Reading the interface of a minibinder for a DinB-like protein

The target is a DinB-like domain-containing protein from unclassified Acidobacteriota, with this sequence: MPDSHLNSYVRMKLAVTEETPAVKTYEESLWADLPEAKSGAIQMSLDLLDALHRRWMAFLRALPERDFNKAFMHPEWGRVPLDEAIGMYAWHCRHHAAHIENALAAARA

Its binding site is largely helical and mixes nonpolar with charged side chains. The starting design is a 67-residue minibinder that meets it mainly through helices 1 and 4: PSLAFFLRLQRNFAERRFPKSKGKAAAFKRLFASIDYEKLRGMTADEEFAVYLEITRRFAEIAESNQ

Predicted starting complex, target first:
């Protein structure tokens, strides 16, 4: 789970700091099969996702609206502007709201 | 940008990617129509973030449904 979010976060930062940079694909299933991903250390993954999403939103909120037309170049998908990338990310975010609500509740306690 | 800006990006993406799935299109319309933009005004950054993530979770559920 965190691996795809980390990759998306990095790609968006590359898009706004470089000129339509090429991004590397990665083998999502091979990353998921690594021992630390399989160990079931779910709290560590939740903590990482919470911190990543908070940092990610801070980054996005600070951008001018015109930057959402900036893009990265994906080997399969071609040119992906940020406004498209955000929608693609939302498509893959089945667990984010529950995760973040738990993290916010814990922080307030 | 405002939370409304990001929610509009999600809506526009859904309209581009799911225009012919009548079930998904109806579900997305209901999701985005449920947003009360007046309530979003005055929220703290943490509250806005929580709303954004909840809408994003609902988005993913609709996108992955078999409707």

All structures and outcomes here are computed predictions, so experiments might show something different. Each trial is compared with the parent, meaning the best design so far, and replacements carry forward only where stated.

What happens to binding when the binder carries F18L? It is predicted to deteriorate. Phe18, in a binder loop, rests against target Trp91, and the leucine variant cannot be placed reliably on the target. An aromatic ring may suit the flat tryptophan better than a branched side chain.

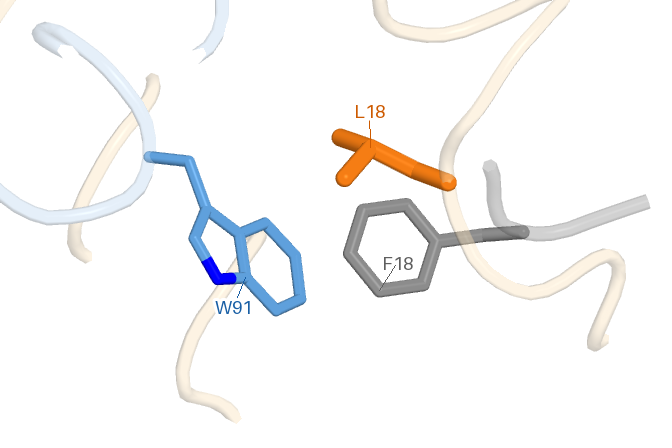
F18L is shown beside target Trp91, with the old side chain gray, the new one orange and the target blue. The close-ups each come from a single predicted structure, whose polar contacts are dashed; the text follows the consensus of the predictions, so the two can differ.

Does the Y52W variant lose affinity for the target? No, predicted affinity is about the same, and the parent stays. Either ring on binder helix 4 lies against target Met57. Binder Gln10 loses contact with target Ala90, at no evident net cost.

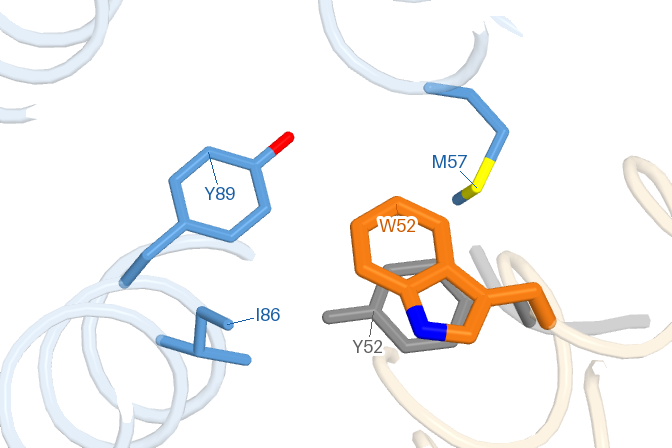
Y52W is shown with target Met57, Ile86 and Tyr89.

Does R57K tend to improve or spoil binding? It seems to do neither in the prediction, and is not kept. Arg57 on binder helix 4 only grazes target Arg94, while lysine reaches target Ile100 and forms a salt bridge with Glu101. Such bridges often gain little, because water already solvates both charges well.

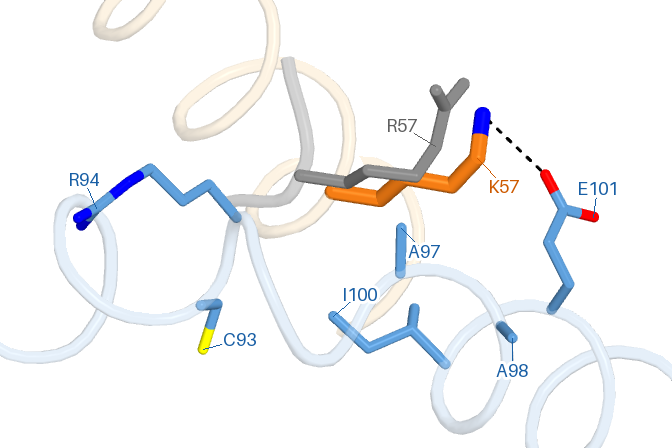
R57K is shown with target Arg94, Ile100 and Glu101.

How does binding respond to F5L/A60I/E64R? It probably deteriorates, according to the model. In the parent, binder Phe5 touches target Glu65 and Phe68, binder Ala60 meets target Cys93 and Arg94, and binder Glu64 pairs with that arginine. The variant has no dependable bound structure. Placing arginine opposite arginine may cause repulsion, but this trial cannot separate the replacements.

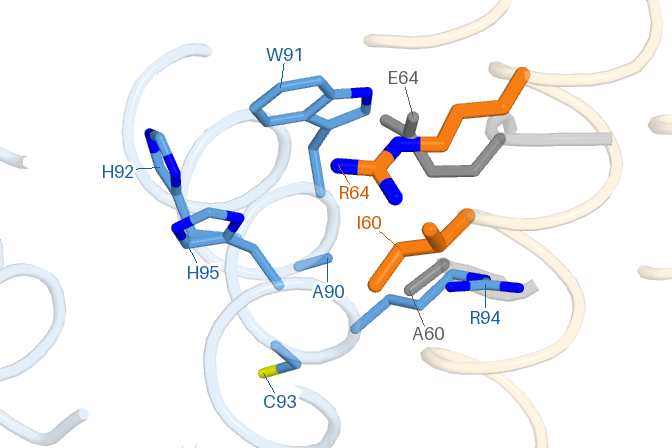
A60I and E64R are shown with target Trp91, Cys93 and Arg94.

Does the L3E variant lose affinity? Yes, a loss is predicted. Leu3 on binder helix 1 merely brushes target Arg61. Glutamate could in principle pair with it, but the variant's placement is uncertain, and the contacts do not explain the result.

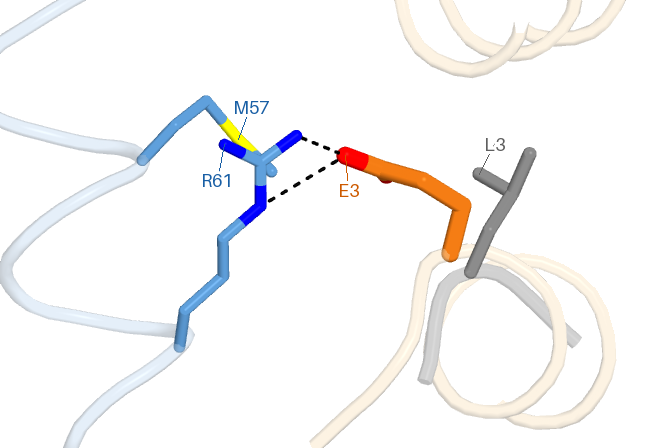
L3E is shown with target Met57 and Arg61.

Is L9M likely to improve or spoil binding? It is expected to spoil it. Leu9 on binder helix 1 leans on target Asp83, and no reliable arrangement emerges with methionine. The more flexible side chain may be costlier to hold in place.

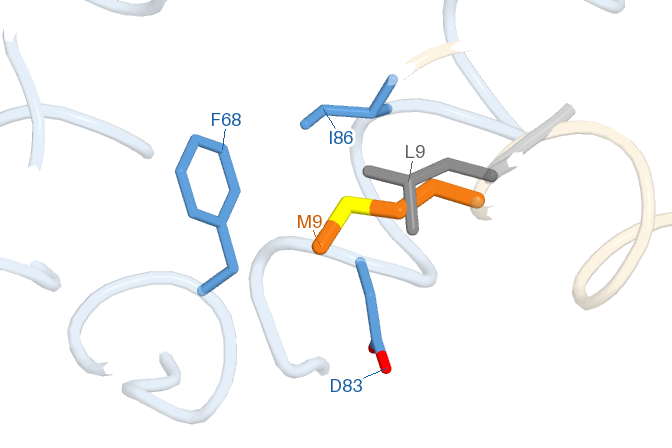
L9M is shown with target Phe68, Asp83 and Ile86.

What happens to binding with F6L/Y52W/E64N? Predicted binding improves greatly, and this variant becomes the parent. Leu6 on binder helix 1 keeps phenylalanine's contacts with target Met57, Leu60, Arg61 and Phe68, while binder Trp52 takes over target Ile86. On helix 4, binder Asn64 trades a salt bridge with target Arg94 for a hydrogen bond and adds another to the backbone of target Trp91. The backbone of binder Pro1 also gains a hydrogen bond to target Arg61.

The smaller leucine and larger tryptophan may share the nonpolar patch more comfortably. Y52W alone changes little, however, and no single replacement can take the credit.

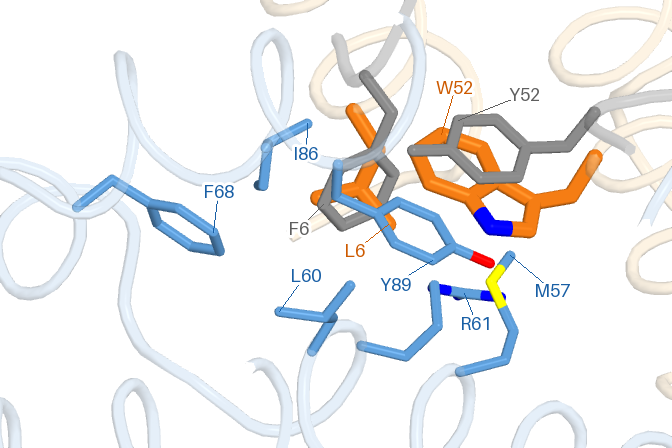
F6L and Y52W are shown with target Met57, Leu60, Phe68 and Ile86.

Does the F13Q variant lose affinity? Yes, computed affinity falls. Phe13 on binder helix 1 covers target Glu84, Gly87, Met88 and Trp91. Glutamine loses the methionine and tryptophan contacts, suggesting that this patch favors a broad nonpolar face.

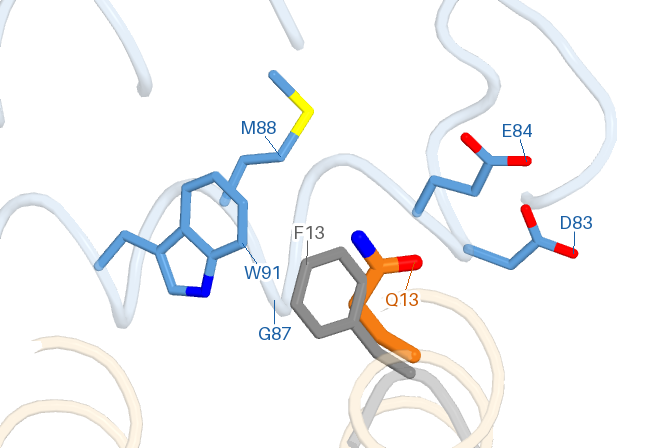
F13Q is shown with target Glu84, Gly87, Met88 and Trp91.

Does F59W tend to help or harm binding? It is predicted to harm it. Both rings on binder helix 4 contact target Ala90 and Trp91. Binder Gln10 leaves target Ala90, but it also does so with the neutral Y52W, so the contacts offer no clear explanation.

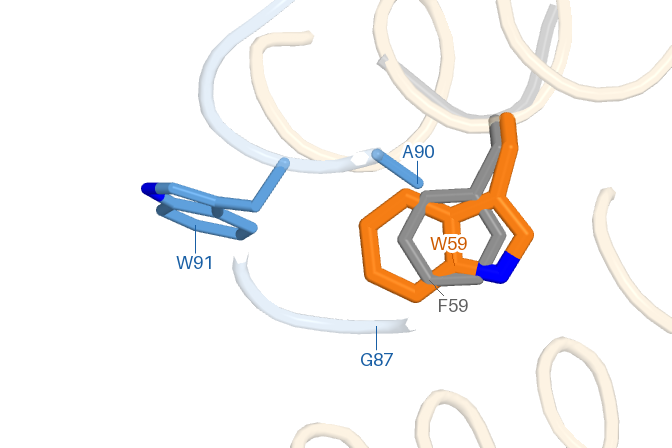
F59W is shown with target Gly87, Ala90 and Trp91.

What becomes of binding with S2W/L53Y/A60W? Modelled binding deteriorates sharply. Binder Trp2 lies against target Met57 and Arg61, where serine only skims the arginine. Binder Tyr53 keeps leucine's contact with target Ile100 and adds nearby histidines, hydrogen bonding to His99. Binder Trp60 reaches beyond target Cys93 to Trp91, His92 and Arg94. Meanwhile, binder Pro1 loses target Arg61 and Leu63, so the combined bulk may shift the binder out of its fit.

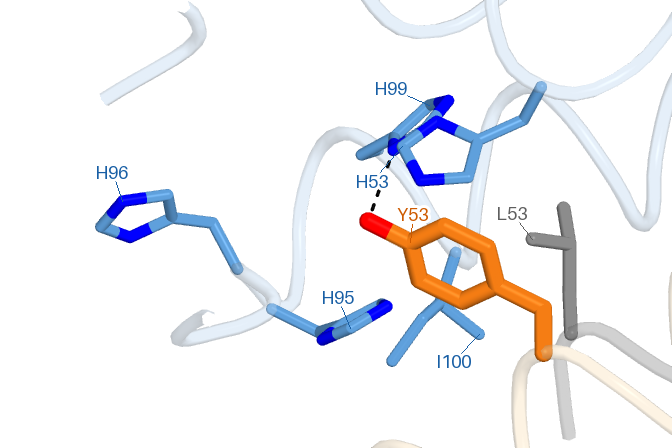
L53Y is shown with target His53, His95, His99 and Ile100.

Does the A60P variant lose affinity? Yes, the predicted loss is large. Binder Ala60 sits against target Cys93, and the variant has no trustworthy placement. Proline lacks the backbone hydrogen that a helix needs and probably distorts binder helix 4.

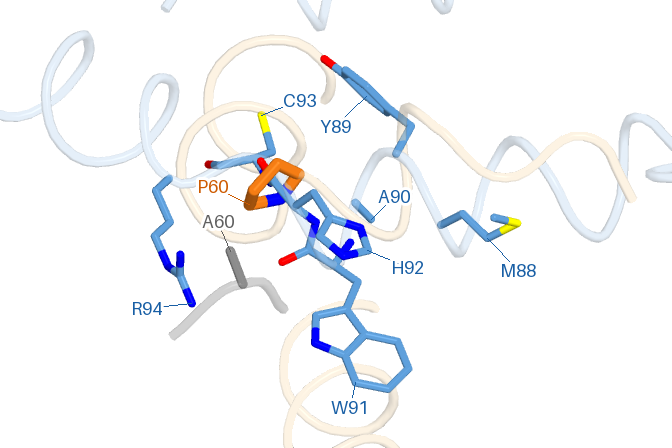
A60P, laid onto the parent's pose, is shown with target Ala90, Cys93 and Arg94.

Is A60L likely to improve or spoil binding? It is expected to spoil it badly. Leucine adds target Trp91 and Arg94 to alanine's contact with Cys93, but binder Asn64 loses its hydrogen bonds to target Trp91. A larger side chain here may prop the helices apart.

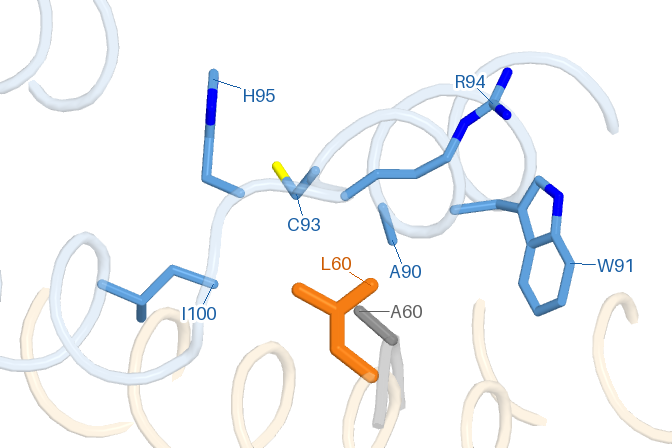
A60L is shown with target Trp91, Cys93 and Arg94.

What happens when the binder carries S2Y/F49K/A63L? Predicted binding deteriorates greatly. In the parent, binder Ser2 grazes target Arg61, binder Phe49 rests on target His53 and Arg54, and binder Ala63 meets target Trp91. The variant's contacts are unresolved. Lysine may repel target Arg54 and leucine may crowd the tryptophan, though neither is tested alone.

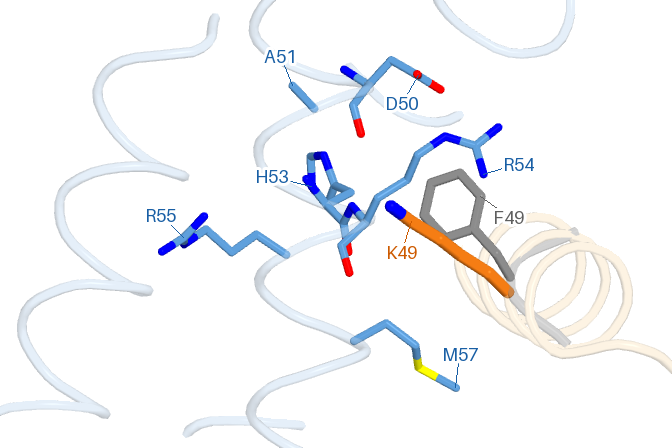
F49K, laid onto the parent's pose, is shown with target His53, Arg54 and Met57.

Does the L6K/L9F/R16Y variant lose affinity? Yes, modelled affinity drops steeply, and no convincing complex emerges. On binder helix 1, lysine brings charge to the largely nonpolar pocket of Leu6, phenylalanine adds bulk where Leu9 meets target Phe68 and Asp83, and tyrosine cannot keep Arg16's salt bridge with target Glu84. Any of these could contribute.

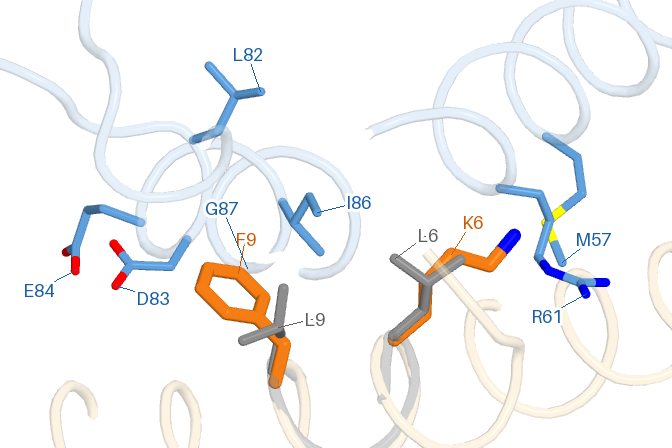
L6K and L9F, laid onto the parent's pose, are shown with target Met57, Arg61, Asp83 and Ile86.

Does T56N tend to improve or spoil binding? It is predicted to improve it, and the replacement joins the parent. Asn56 on binder helix 4 keeps threonine's contacts with target Ala90 and Cys93 and adds Tyr89. Binder Leu6 exchanges target Met57 for Ile86, whose backbone now hydrogen bonds with binder Gln10. The benefit may come from both binder helices settling differently.

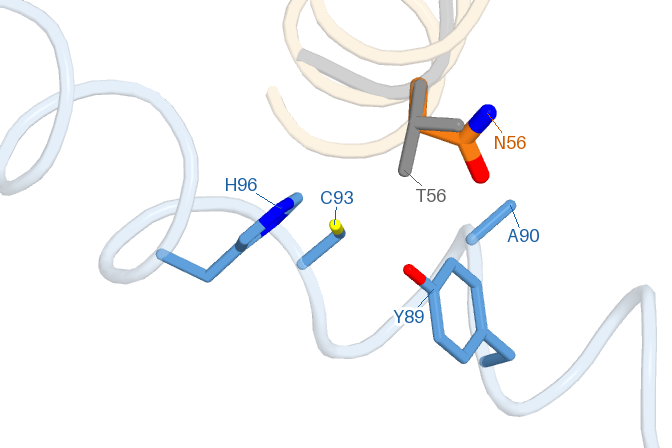
T56N is shown with target Tyr89, Ala90, Cys93 and His96.

How does binding respond to P1M? It deteriorates in the prediction. Pro1, at the binder's tip, nestles against target Arg61, Leu63 and Phe68. Methionine adds backbone hydrogen bonds and shifts its packing to target Pro64, Glu65 and Phe68. Proline's rigidity and fit may be worth more than those bonds.

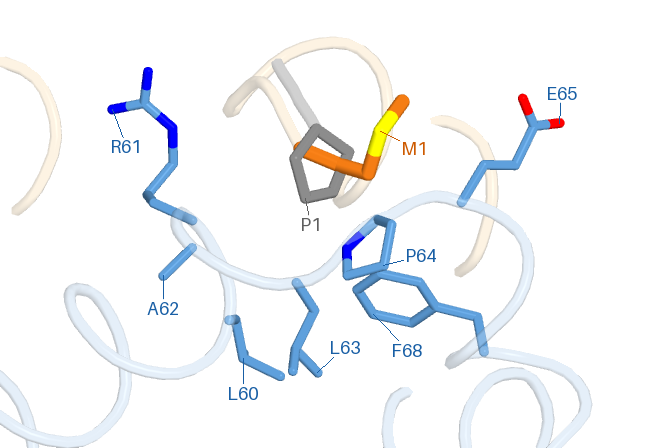
P1M is shown with target Arg61, Leu63, Pro64, Glu65 and Phe68.

Does the F13Y/R17N/N56Y variant lose affinity? Yes, a large loss is computed. Binder Tyr13 keeps phenylalanine's partners, but binder Asn17 gives up arginine's salt bridge with target Glu84. Binder Tyr56 trades target Cys93 for Ile100, while binder Leu6's packing and Gln10's hydrogen bond at target Ile86 disappear. Lost charge pairing and added bulk are both plausible causes.

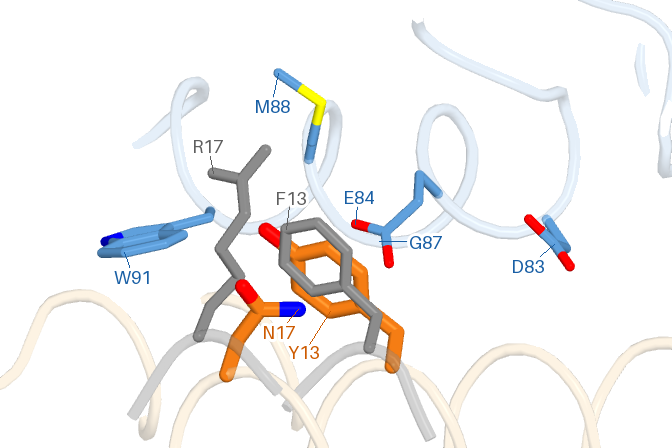
F13Y and R17N are shown with target Glu84, Met88 and Trp91.

Is P1Q/K39R/N56T likely to help or harm binding? It is expected to harm it greatly. Binder Gln1 shifts toward target Pro64 and Glu65, much as methionine does, and position 39 on binder helix 3 makes no lasting target contact either way. Binder Thr56 loses target Tyr89. Undoing the favorable T56N probably contributes, although the shares of the loss are unknown.

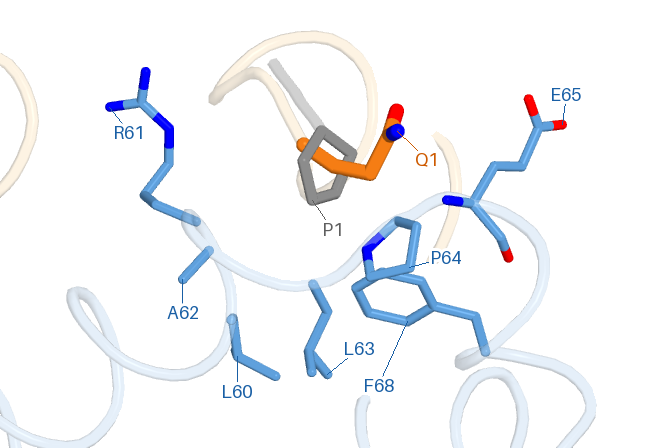
P1Q is shown with target Arg61, Leu63, Pro64, Glu65 and Phe68.

The best design overall carries F6L/Y52W/T56N/E64N, has a confidently modelled interface and is predicted to bind far better than the start: PSLAFLLRLQRNFAERRFPKSKGKAAAFKRLFASIDYEKLRGMTADEEFAVWLEINRRFAEIANSNQ

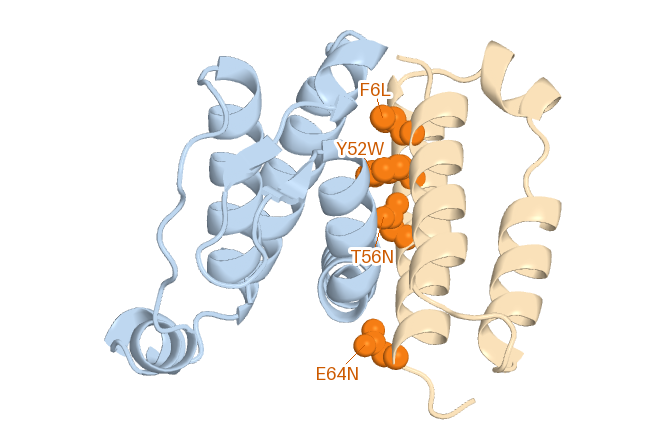
The final complex is shown with the target pale blue, the binder pale orange and the side chains that differ from the start as orange spheres.

The predictions favor a binder that lays nonpolar side chains from helices 1 and 4 across this site. Binder Leu6, Leu9 and Trp52 share the patch around target Met57, Phe68 and Ile86, with Pro1 and Phe5 alongside. Binder phenylalanines 13, 18 and 59 surround target Trp91. Compact asparagines suit binder positions 56 and 64, although Asn64, like Leu6, is supported only in combination. Opposite charges complete the modelled interface, with binder Arg16 and Arg17 facing target Glu84, and binder Asp46 and Glu48 facing target Arg54 and Arg61.

The predictions also favor keeping alanine at binder position 60. They argue against bulk or proline there, against giving up the rings at 13 and 18 or enlarging the one at 59, and against methionine at 1 or 9. Less directly, they discourage lysine at the packing positions 6 and 49. Extra contacts at one position are a poor guide unless the rest of the interface keeps its fit.